Client: The target is acyl-CoA thioesterase from Variovorax boronicumulans.

Target sequence: MISSMETSDINQFNFTYRRNLELNFRDFDSFQHVNNGVYFLWFENARVNLSMEVLQIFKASALPITMANIGCQFLCPIKIGDCVWIEAGISKVSEKSFELTYRVHEKLNGLCAVGTSIQVYFDHQTGRSSIFPTEVKNQLLHHSALKKRIK

Starting binder sequence: SRYRVTATLESVERGRDEDGDIYYVFRFHAELTNLDTGEVVSVDIEIVYSDVNGIETVHLTPSDPDKFYYFQIMIRMLFDQLFRAMDRYLFG

A model of the two together, with the target as the first chain:
């Protein structure tokens, strides 16, 4: 079944991580559209930077998380010369994992792609996943993008 | 280091959505081999493709999340192979 973008996901989140995206000539396919794989490189950069900021860790290799999966829904191709940016945020926190949501925007067409990734807590001493330590879970919850607005 | 990516098409599911458009779910297994060390990492990939929209979704699930650091090396090489395999299936 082909999934569609959920309107409720757009409206219920306030993503504060935002970065303009530089389009490099080698990012384009023969139709002058950004290669679908490049979106995953944008997501990985956002994932690492956001996670380091939230967990106050200053080296990517020290992050106590690993990635269980990542996906992208493509809504509109990005072309040479487009003005594009990514926003990202923690969209769900569970006992041993958290979800990041990514949105890629283009100035004229709006939302062009939606990504999600699931990160699990990884204990470097045991080499296995586990539930989050309380402090880590609290940091993730504090920076959750899920917003509640007074109507 | 030098790398090889191989992708194997494991299944294709074809159907019609509620609008009557044909869609395909391609499932691949891919491996990245470091030719200098012999280390192999793998990922499972699901791609939903429709005649109307082209590639709609892509999902990647590493077989061993602890080796995710190979991701950036793999990604560009991987998609070239996936698209060629899809093209062969769809268009002969």
């Amino acid at each position: 079944m082909i999934s569609s973008m959920e309107t409720s996901d757009i409206n219920q989140f306030n993503f504060t991580y935002r970065r303009n995206l530089e389009l490099n000539f080698r990012d384009f396919d023969s139709f002058q559209h950004v290669n679908n794989g490049v979106y995953f490189l944008w997501f990985e950069n956002a994932r690492v930077n956001l996670s380091m900021e939230v967990l106050q860790i200053f080296k990517a290799s020290a992050l106590p998380i690993t990635m269980a999966n990542i996906g992208c829904q493509f809504l509109c191709p990005i072309k040479i010369g487009d003005c594009v940016w990514i926003e990202a945020g923690i969209s769900k926190v569970s006992e041993k994992s958290f979800e990041l949501t990514y949105r890629v925007h283009e100035k004229l067409n709006g939302l062009c792609a939606v990504g999600t990734s699931i990160q699990v807590y990884f204990d470097h001493q045991t080499g296995r996943s586990s539930i989050f330590p309380t402090e880590v879970k609290n940091q993730l919850l504090h920076h959750s993008a899920l917003k509640k607005r007074i109507k | 280091s030098r790398y090889r990516v191989t992708a194997t098409l494991e299944s294709v599911e074809r159907g019609r959505d509620e609008d009557g458009d044909i869609y395909y779910v391609f499932r691949f297994h891919a491996e990245l081999t470091n030719l200098d060390t012999g280390e192999v990492v793998s990922v499972d990939i699901e791609i939903v493709y429709s005649d109307v929209n082209g590639i709609e979704t892509v999902h990647l699930t590493p077989s061993d999340p602890d080796k995710f650091y190979y991701f950036q090396i793999m990604i560009r090489m991987l998609f070239d192979q996936l698209f060629r395999a899809m093209d062969r299936y769809l268009f002969g």

Consultant: All structures and effects on binding here are a model's predictions, presumably reasonable guesses, and none is measured.

Client: What does H59W/L60M in the binder do to complex formation?

Consultant: Complex formation is predicted to be favoured. Both positions lie on the binder's fourth strand, which pairs with a target strand. H59 touches only target G71, whereas the broad W59 ring covers target M5, N69, I70, G71 and T116. M60 keeps leucine's contacts with target F40 and I70, and binder F71 gains target M67 and I70. Tryptophan's coverage is the likelier cause, though the changes come together. This mutant becomes the parent sequence.

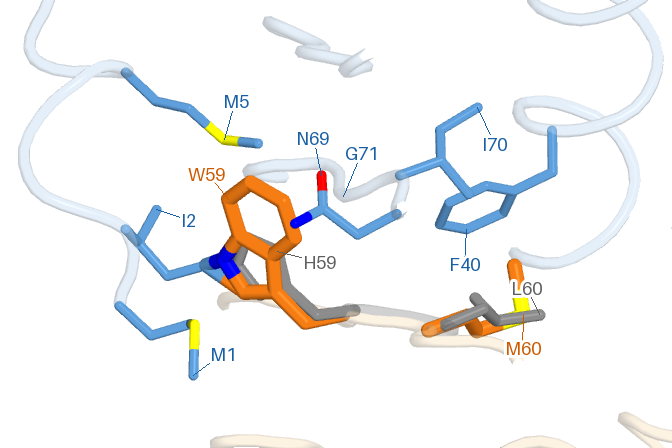
H59W/L60M near target M5, F40 and N69 to G71, with old side chains gray, new ones orange and target residues blue. Each close-up shows one of several predicted models, with close polar atoms joined by dashes; the text goes by what most predictions agree on, which may be fewer bonds.

Client: How does F68V/F71L affect binding strength?

Consultant: Predicted binding strength drops sharply. Both sit in the binder's helix. V68 still meets target M67, but where F71 reaches target F40, E44, M67 and I70, L71 retains only M67. Leucine seems too small to span that largely hydrophobic surface. The parent sequence stays.

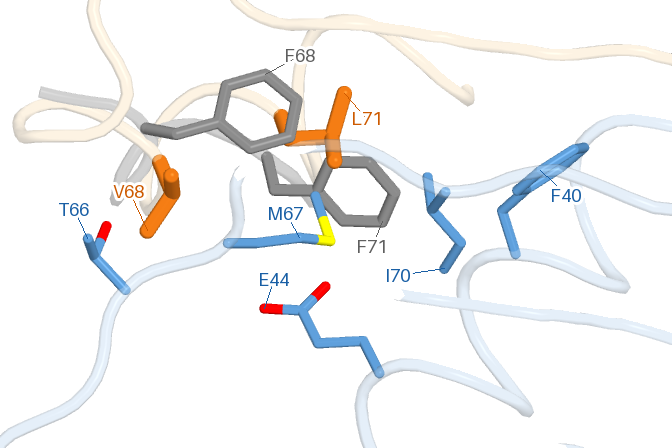
F68V/F71L beside target F40, E44, M67 and I70.

Client: Will I55M/F79K let the binder engage the target more strongly?

Consultant: No, far less strongly, by prediction. On the strand, M55 keeps target F74 and adds N36. In the helix, F79 rests against target G37 and F40, while K79 leaves both for N35. Glycine, having no side chain, lets a ring lie close, and a charged lysine is probably a poor substitute.

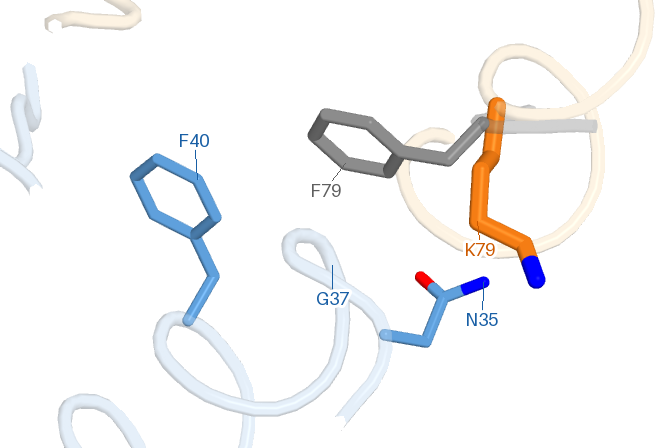
F79K with target N35, G37 and F40.

Client: After E56M/V58H, does the binder bind more or less avidly?

Consultant: Much less avidly, the model suggests, and it finds no reliable placement for the binder. In the parent sequence, E56 and V58 form backbone hydrogen bonds with target F74 and C72, and the valine nestles against target F40 and F74. A larger, polar histidine may fit badly there, but no new contacts can be trusted.

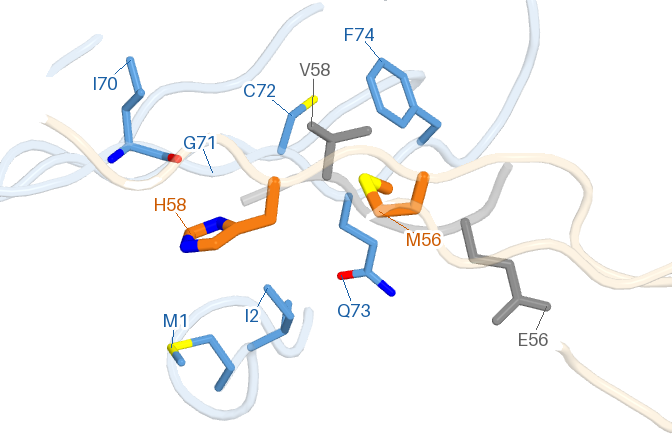
E56M/V58H laid onto the parent's pose, near target I70 to F74.

Client: What happens to complex formation with T57V/W59G?

Consultant: It is predicted to be heavily disfavoured. T57 loses target Q73, G59 keeps none of tryptophan's contacts, and the binder sits differently. Glycine removes the ring and makes a strand more flexible, either of which could loosen the pairing.

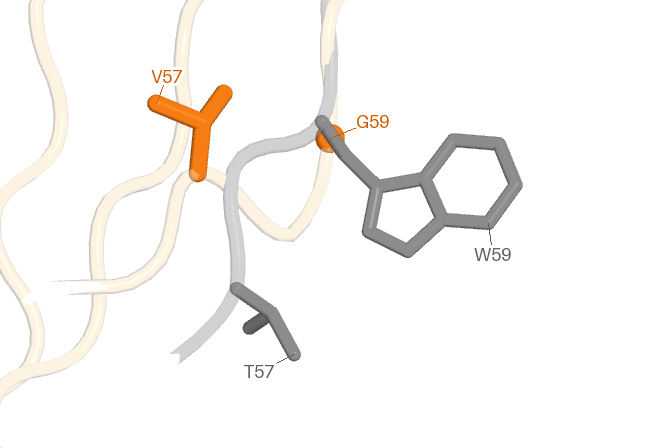
T57V/W59G, with the old binder laid onto the new pose and no target residue close enough to draw.

Client: What is the impact of I55V/W59I on binding strength?

Consultant: Binding strength is expected to decrease. V55 still touches target F74, but I59 only grazes target I70 and G71, and a new contact between binder P65 and target M67 apparently cannot compensate. Isoleucine is hydrophobic and suits strands, so tryptophan's breadth is probably what is missing.

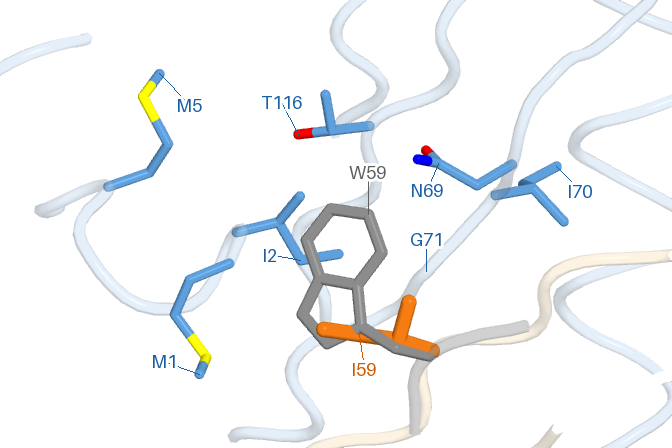
W59I near target M5, N69 to G71 and T116.

Client: Does R76T/F83L make the binder engage more strongly?

Consultant: No, about as strongly in the prediction. T76 touches target L41 as arginine does. Further along the helix, L83 gives up phenylalanine's contact with target N36, while binder P62 and D66 pick up contacts elsewhere. Neither original side chain looks essential here, but with no gain, the parent sequence stays.

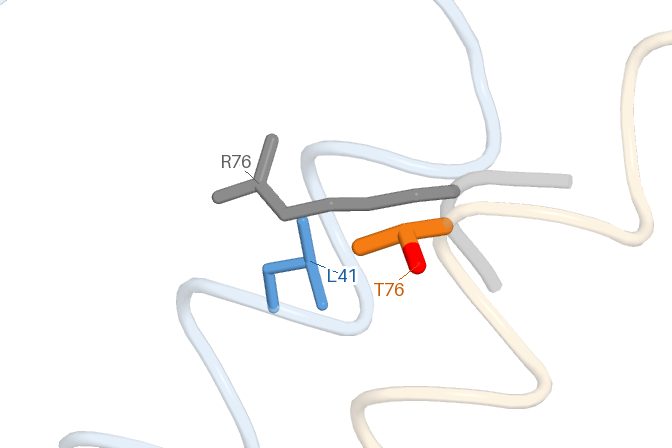
R76T beside target L41.

Client: Is binding more or less avid after T61P/D66Q?

Consultant: Less avid, as modelled. T61 on the strand loses target N69, D66 in the following loop loses target F122, and the binder adopts another pose. Proline lacks a backbone amide hydrogen and restricts the chain's shape, so it may distort the paired strand.

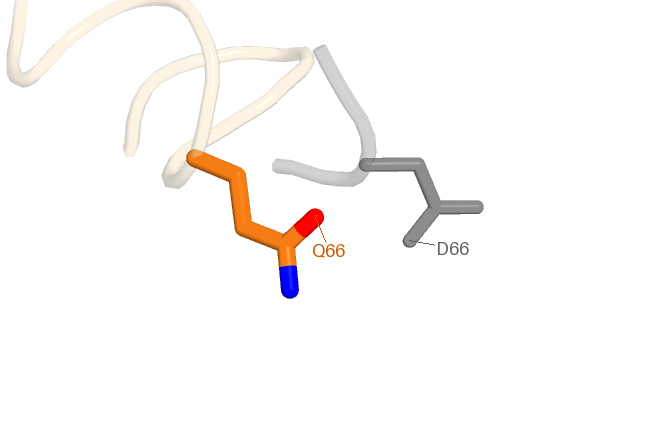
D66Q, with the old binder laid onto the new pose and no target residue within drawing range.

Client: How does complex formation fare with E46Q/F68N?

Consultant: It is predicted to be strongly disfavoured. On the third strand, Q46 loses only a faint contact with target M1. N68 trades phenylalanine's packing against target M67 for hydrogen bonds to target T66 and the M67 backbone. These may not repay the lost nonpolar contact, though that hardly explains so large a drop.

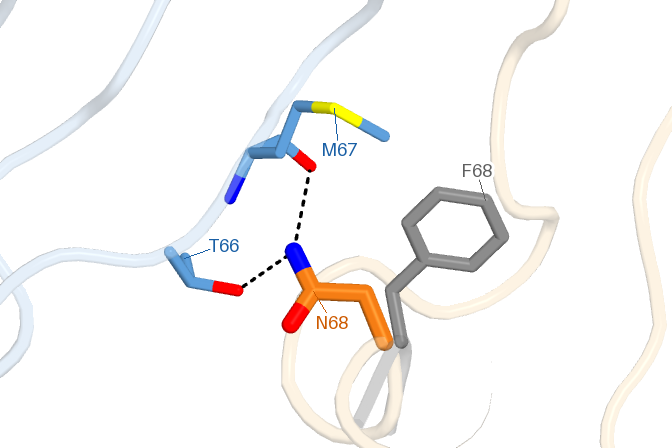
F68N with target T66 and M67.

Client: What does P62I/F68R do to binding strength?

Consultant: Predicted binding strength increases. P62 merely brushes target M67 to N69, whereas I62 packs against target A68 and forms a backbone hydrogen bond with it, plausibly extending the strand pairing. R68 moves off target M67 to lie along T66, A68 and V120. Binder Q72 gains a hydrogen bond to target E44, and binder F71 trades target I70 for A68 and N69, while the loop lets go of target T66 and F122. Neither change can take sole credit, and both enter the parent sequence.

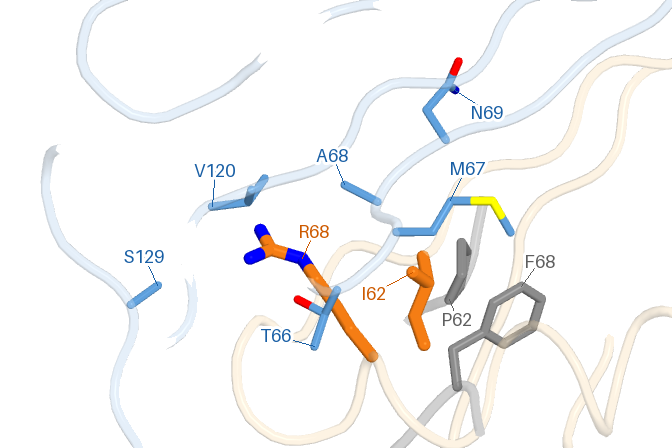
P62I/F68R among target T66 to N69 and V120.

Client: Will V58W/P65K give stronger engagement?

Consultant: No, it is predicted to be far weaker, with no dependable pose. P65, in the loop, has no stable target contact to lose, which puts suspicion on position 58. As with histidine, a bulky ring may not fit where valine meets target F40 and F74.

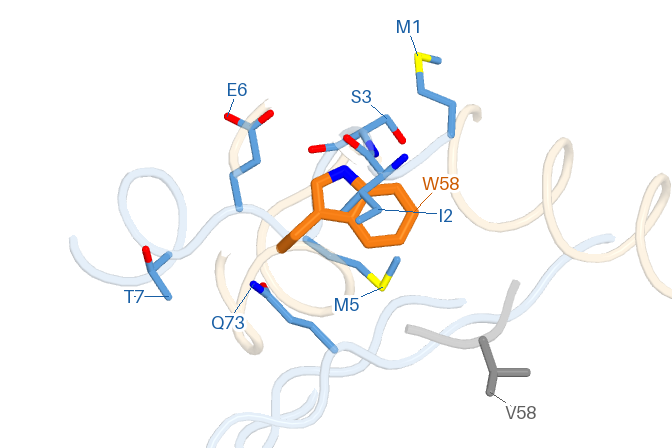
V58W laid onto the parent's pose, near target M1 to S3, M5 to T7 and Q73.

Client: With F71L/F79P, does the binder hold on more or less avidly?

Consultant: Far less avidly, the prediction says. L71 keeps target M67 and N69 but loses A68, and P79 keeps target G37 but loses F40. The hydrogen bond from binder Q72 to target E44 also disappears. Two aromatic rings are gone, and proline may additionally disturb the helix.

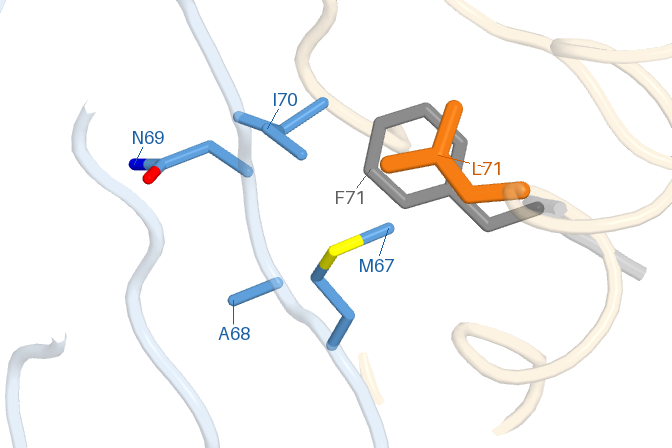
F71L beside target M67 to I70.

Client: What is the outcome of I75A/F79A for complex formation?

Consultant: It is predicted to be greatly disfavoured. I75 and F79, a helical turn apart, both press on target F40, and F79 also covers target G37. Neither alanine keeps a lasting contact, and the pose changes. Alanine suits helices, so lost hydrophobic bulk is the likely reason.

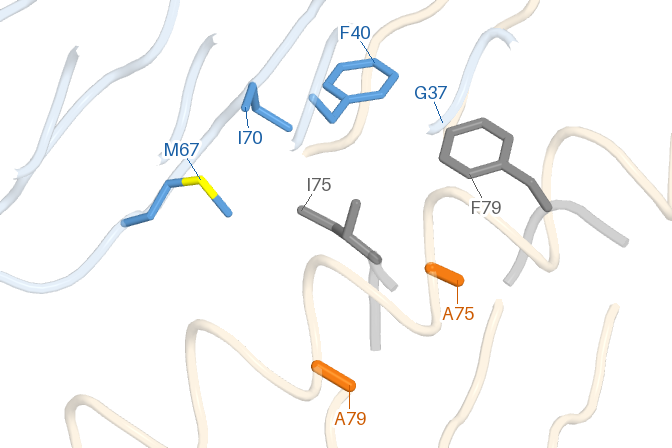
I75A/F79A with target G37, F40, M67 and I70.

Client: How does binding strength respond to I62L/F79Y?

Consultant: Computed binding strength falls steeply. L62 keeps the backbone bond to target A68 but loses the packing there, and Y79 keeps target G37 but loses F40. Binder R68 and F71 also leave target A68, although some earlier loop contacts return. Isoleucine's branching may matter, or tyrosine's hydroxyl may be unwelcome; this mutant cannot separate the two.

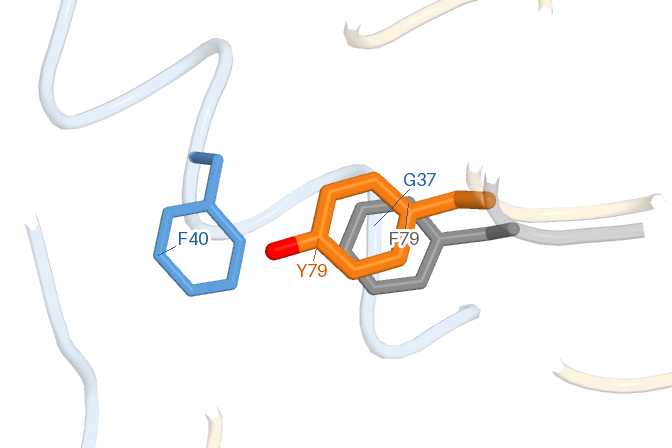
F79Y next to target G37 and F40.

Client: Does E56M/T57I let the binder engage more strongly?

Consultant: No, less strongly, as modelled. The strand slips by two residues. M56 leaves its backbone bond with target F74 and takes over V58's place at target F40, C72 and F74, while binder V58 moves to target I70. I57 meets target G71 in place of threonine's partners, I2 and Q73. A hydrophobic residue at 56 may invite this alternative pairing.

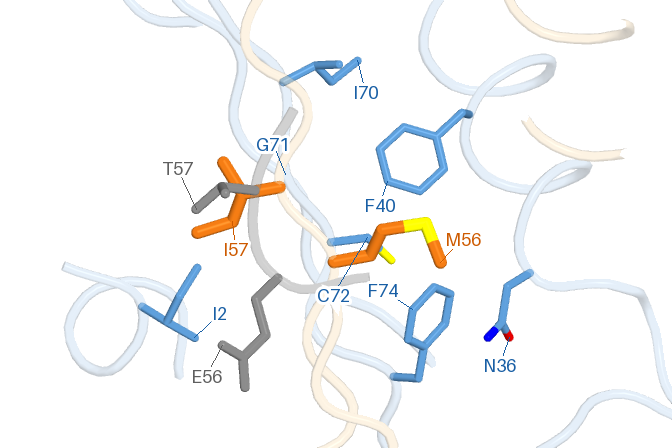
E56M/T57I, with the old binder laid onto the new pose, near target F40, G71, C72 and F74.

Client: After T61A/R68M, is binding more or less avid?

Consultant: Less avid, the model suggests. A61 cannot make threonine's side-chain hydrogen bond and only skims target N69. M68 touches target M67 instead of arginine's T66, A68 and V120, and binder Q72 loses its bond to target R47. Either the missing hydroxyl or the shorter reach could be responsible.

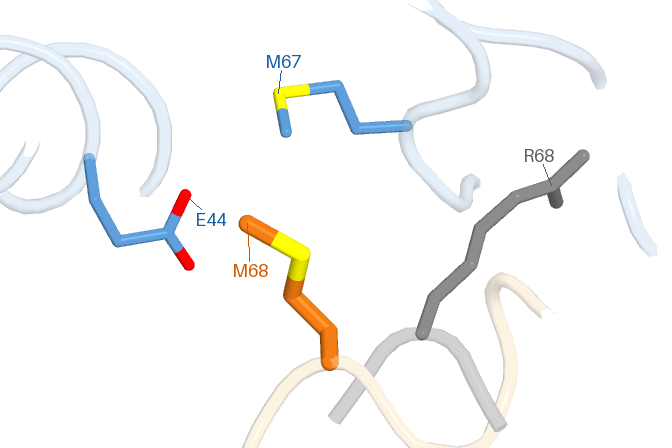
R68M, with the old binder laid onto the new pose, near target E44 and M67.

Client: What does I55V/V58P mean for complex formation?

Consultant: It is predicted to be severely disfavoured. V55 loses target N36 and F74, P58 loses target F40, C72 and F74, and the binder sits elsewhere. Proline cannot donate a backbone hydrogen bond to target C72, so it probably breaks the strand pairing.

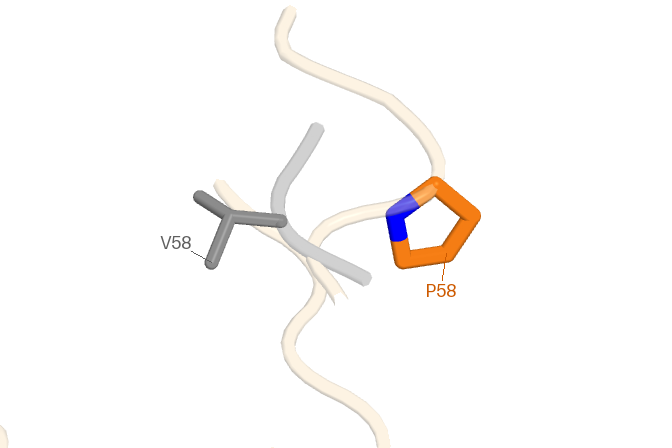
V58P, with the old binder laid onto the new pose and no target residue near enough to show.

Client: Which design is best overall?

Consultant: The one carrying H59W/L60M/P62I/F68R, which is predicted to bind better than the start, with a confidently modelled interface.

Final binder sequence: SRYRVTATLESVERGRDEDGDIYYVFRFHAELTNLDTGEVVSVDIEIVYSDVNGIETVWMTISDPDKRYYFQIMIRMLFDQLFRAMDRYLFG

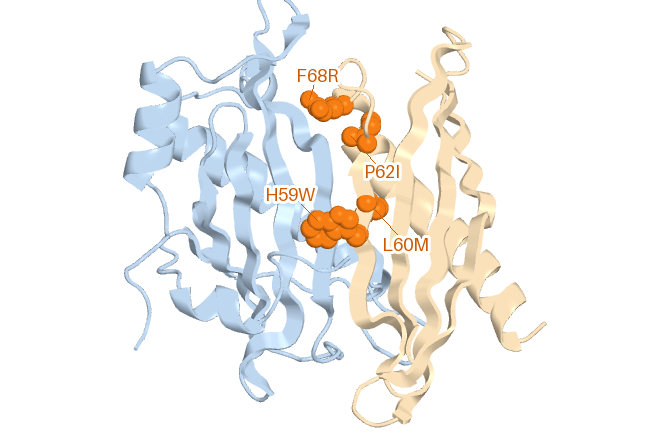
The final complex, with the target pale blue, the binder pale orange and the changed side chains as orange spheres.

Client: What does this target want from a binder?

Consultant: The predictions favour a strand that pairs with target A68 to F74 through backbone bonds at binder positions 56, 58, 60 and 62. Along it they prefer a compact valine at 58, a broad tryptophan at 59, methionine or leucine at 60, a hydrogen-bonding threonine at 61 and a branched isoleucine at 62.

On the binder's helix, they favour a long arginine at 68, phenylalanine at 71 against target M67 to N69, and isoleucine at 75 with phenylalanine at 79 over target F40. Binder Q72 and R76 add polar contacts with target E44, though 76 and 83 appear tolerant of change.

They argue against proline in the paired strand or at 79, rings at 58, methionine at 56, smaller side chains at 59, 68, 71, 75 and 79, and polar groups at 79. Since every mutant carries two changes, each single-position preference remains an inference.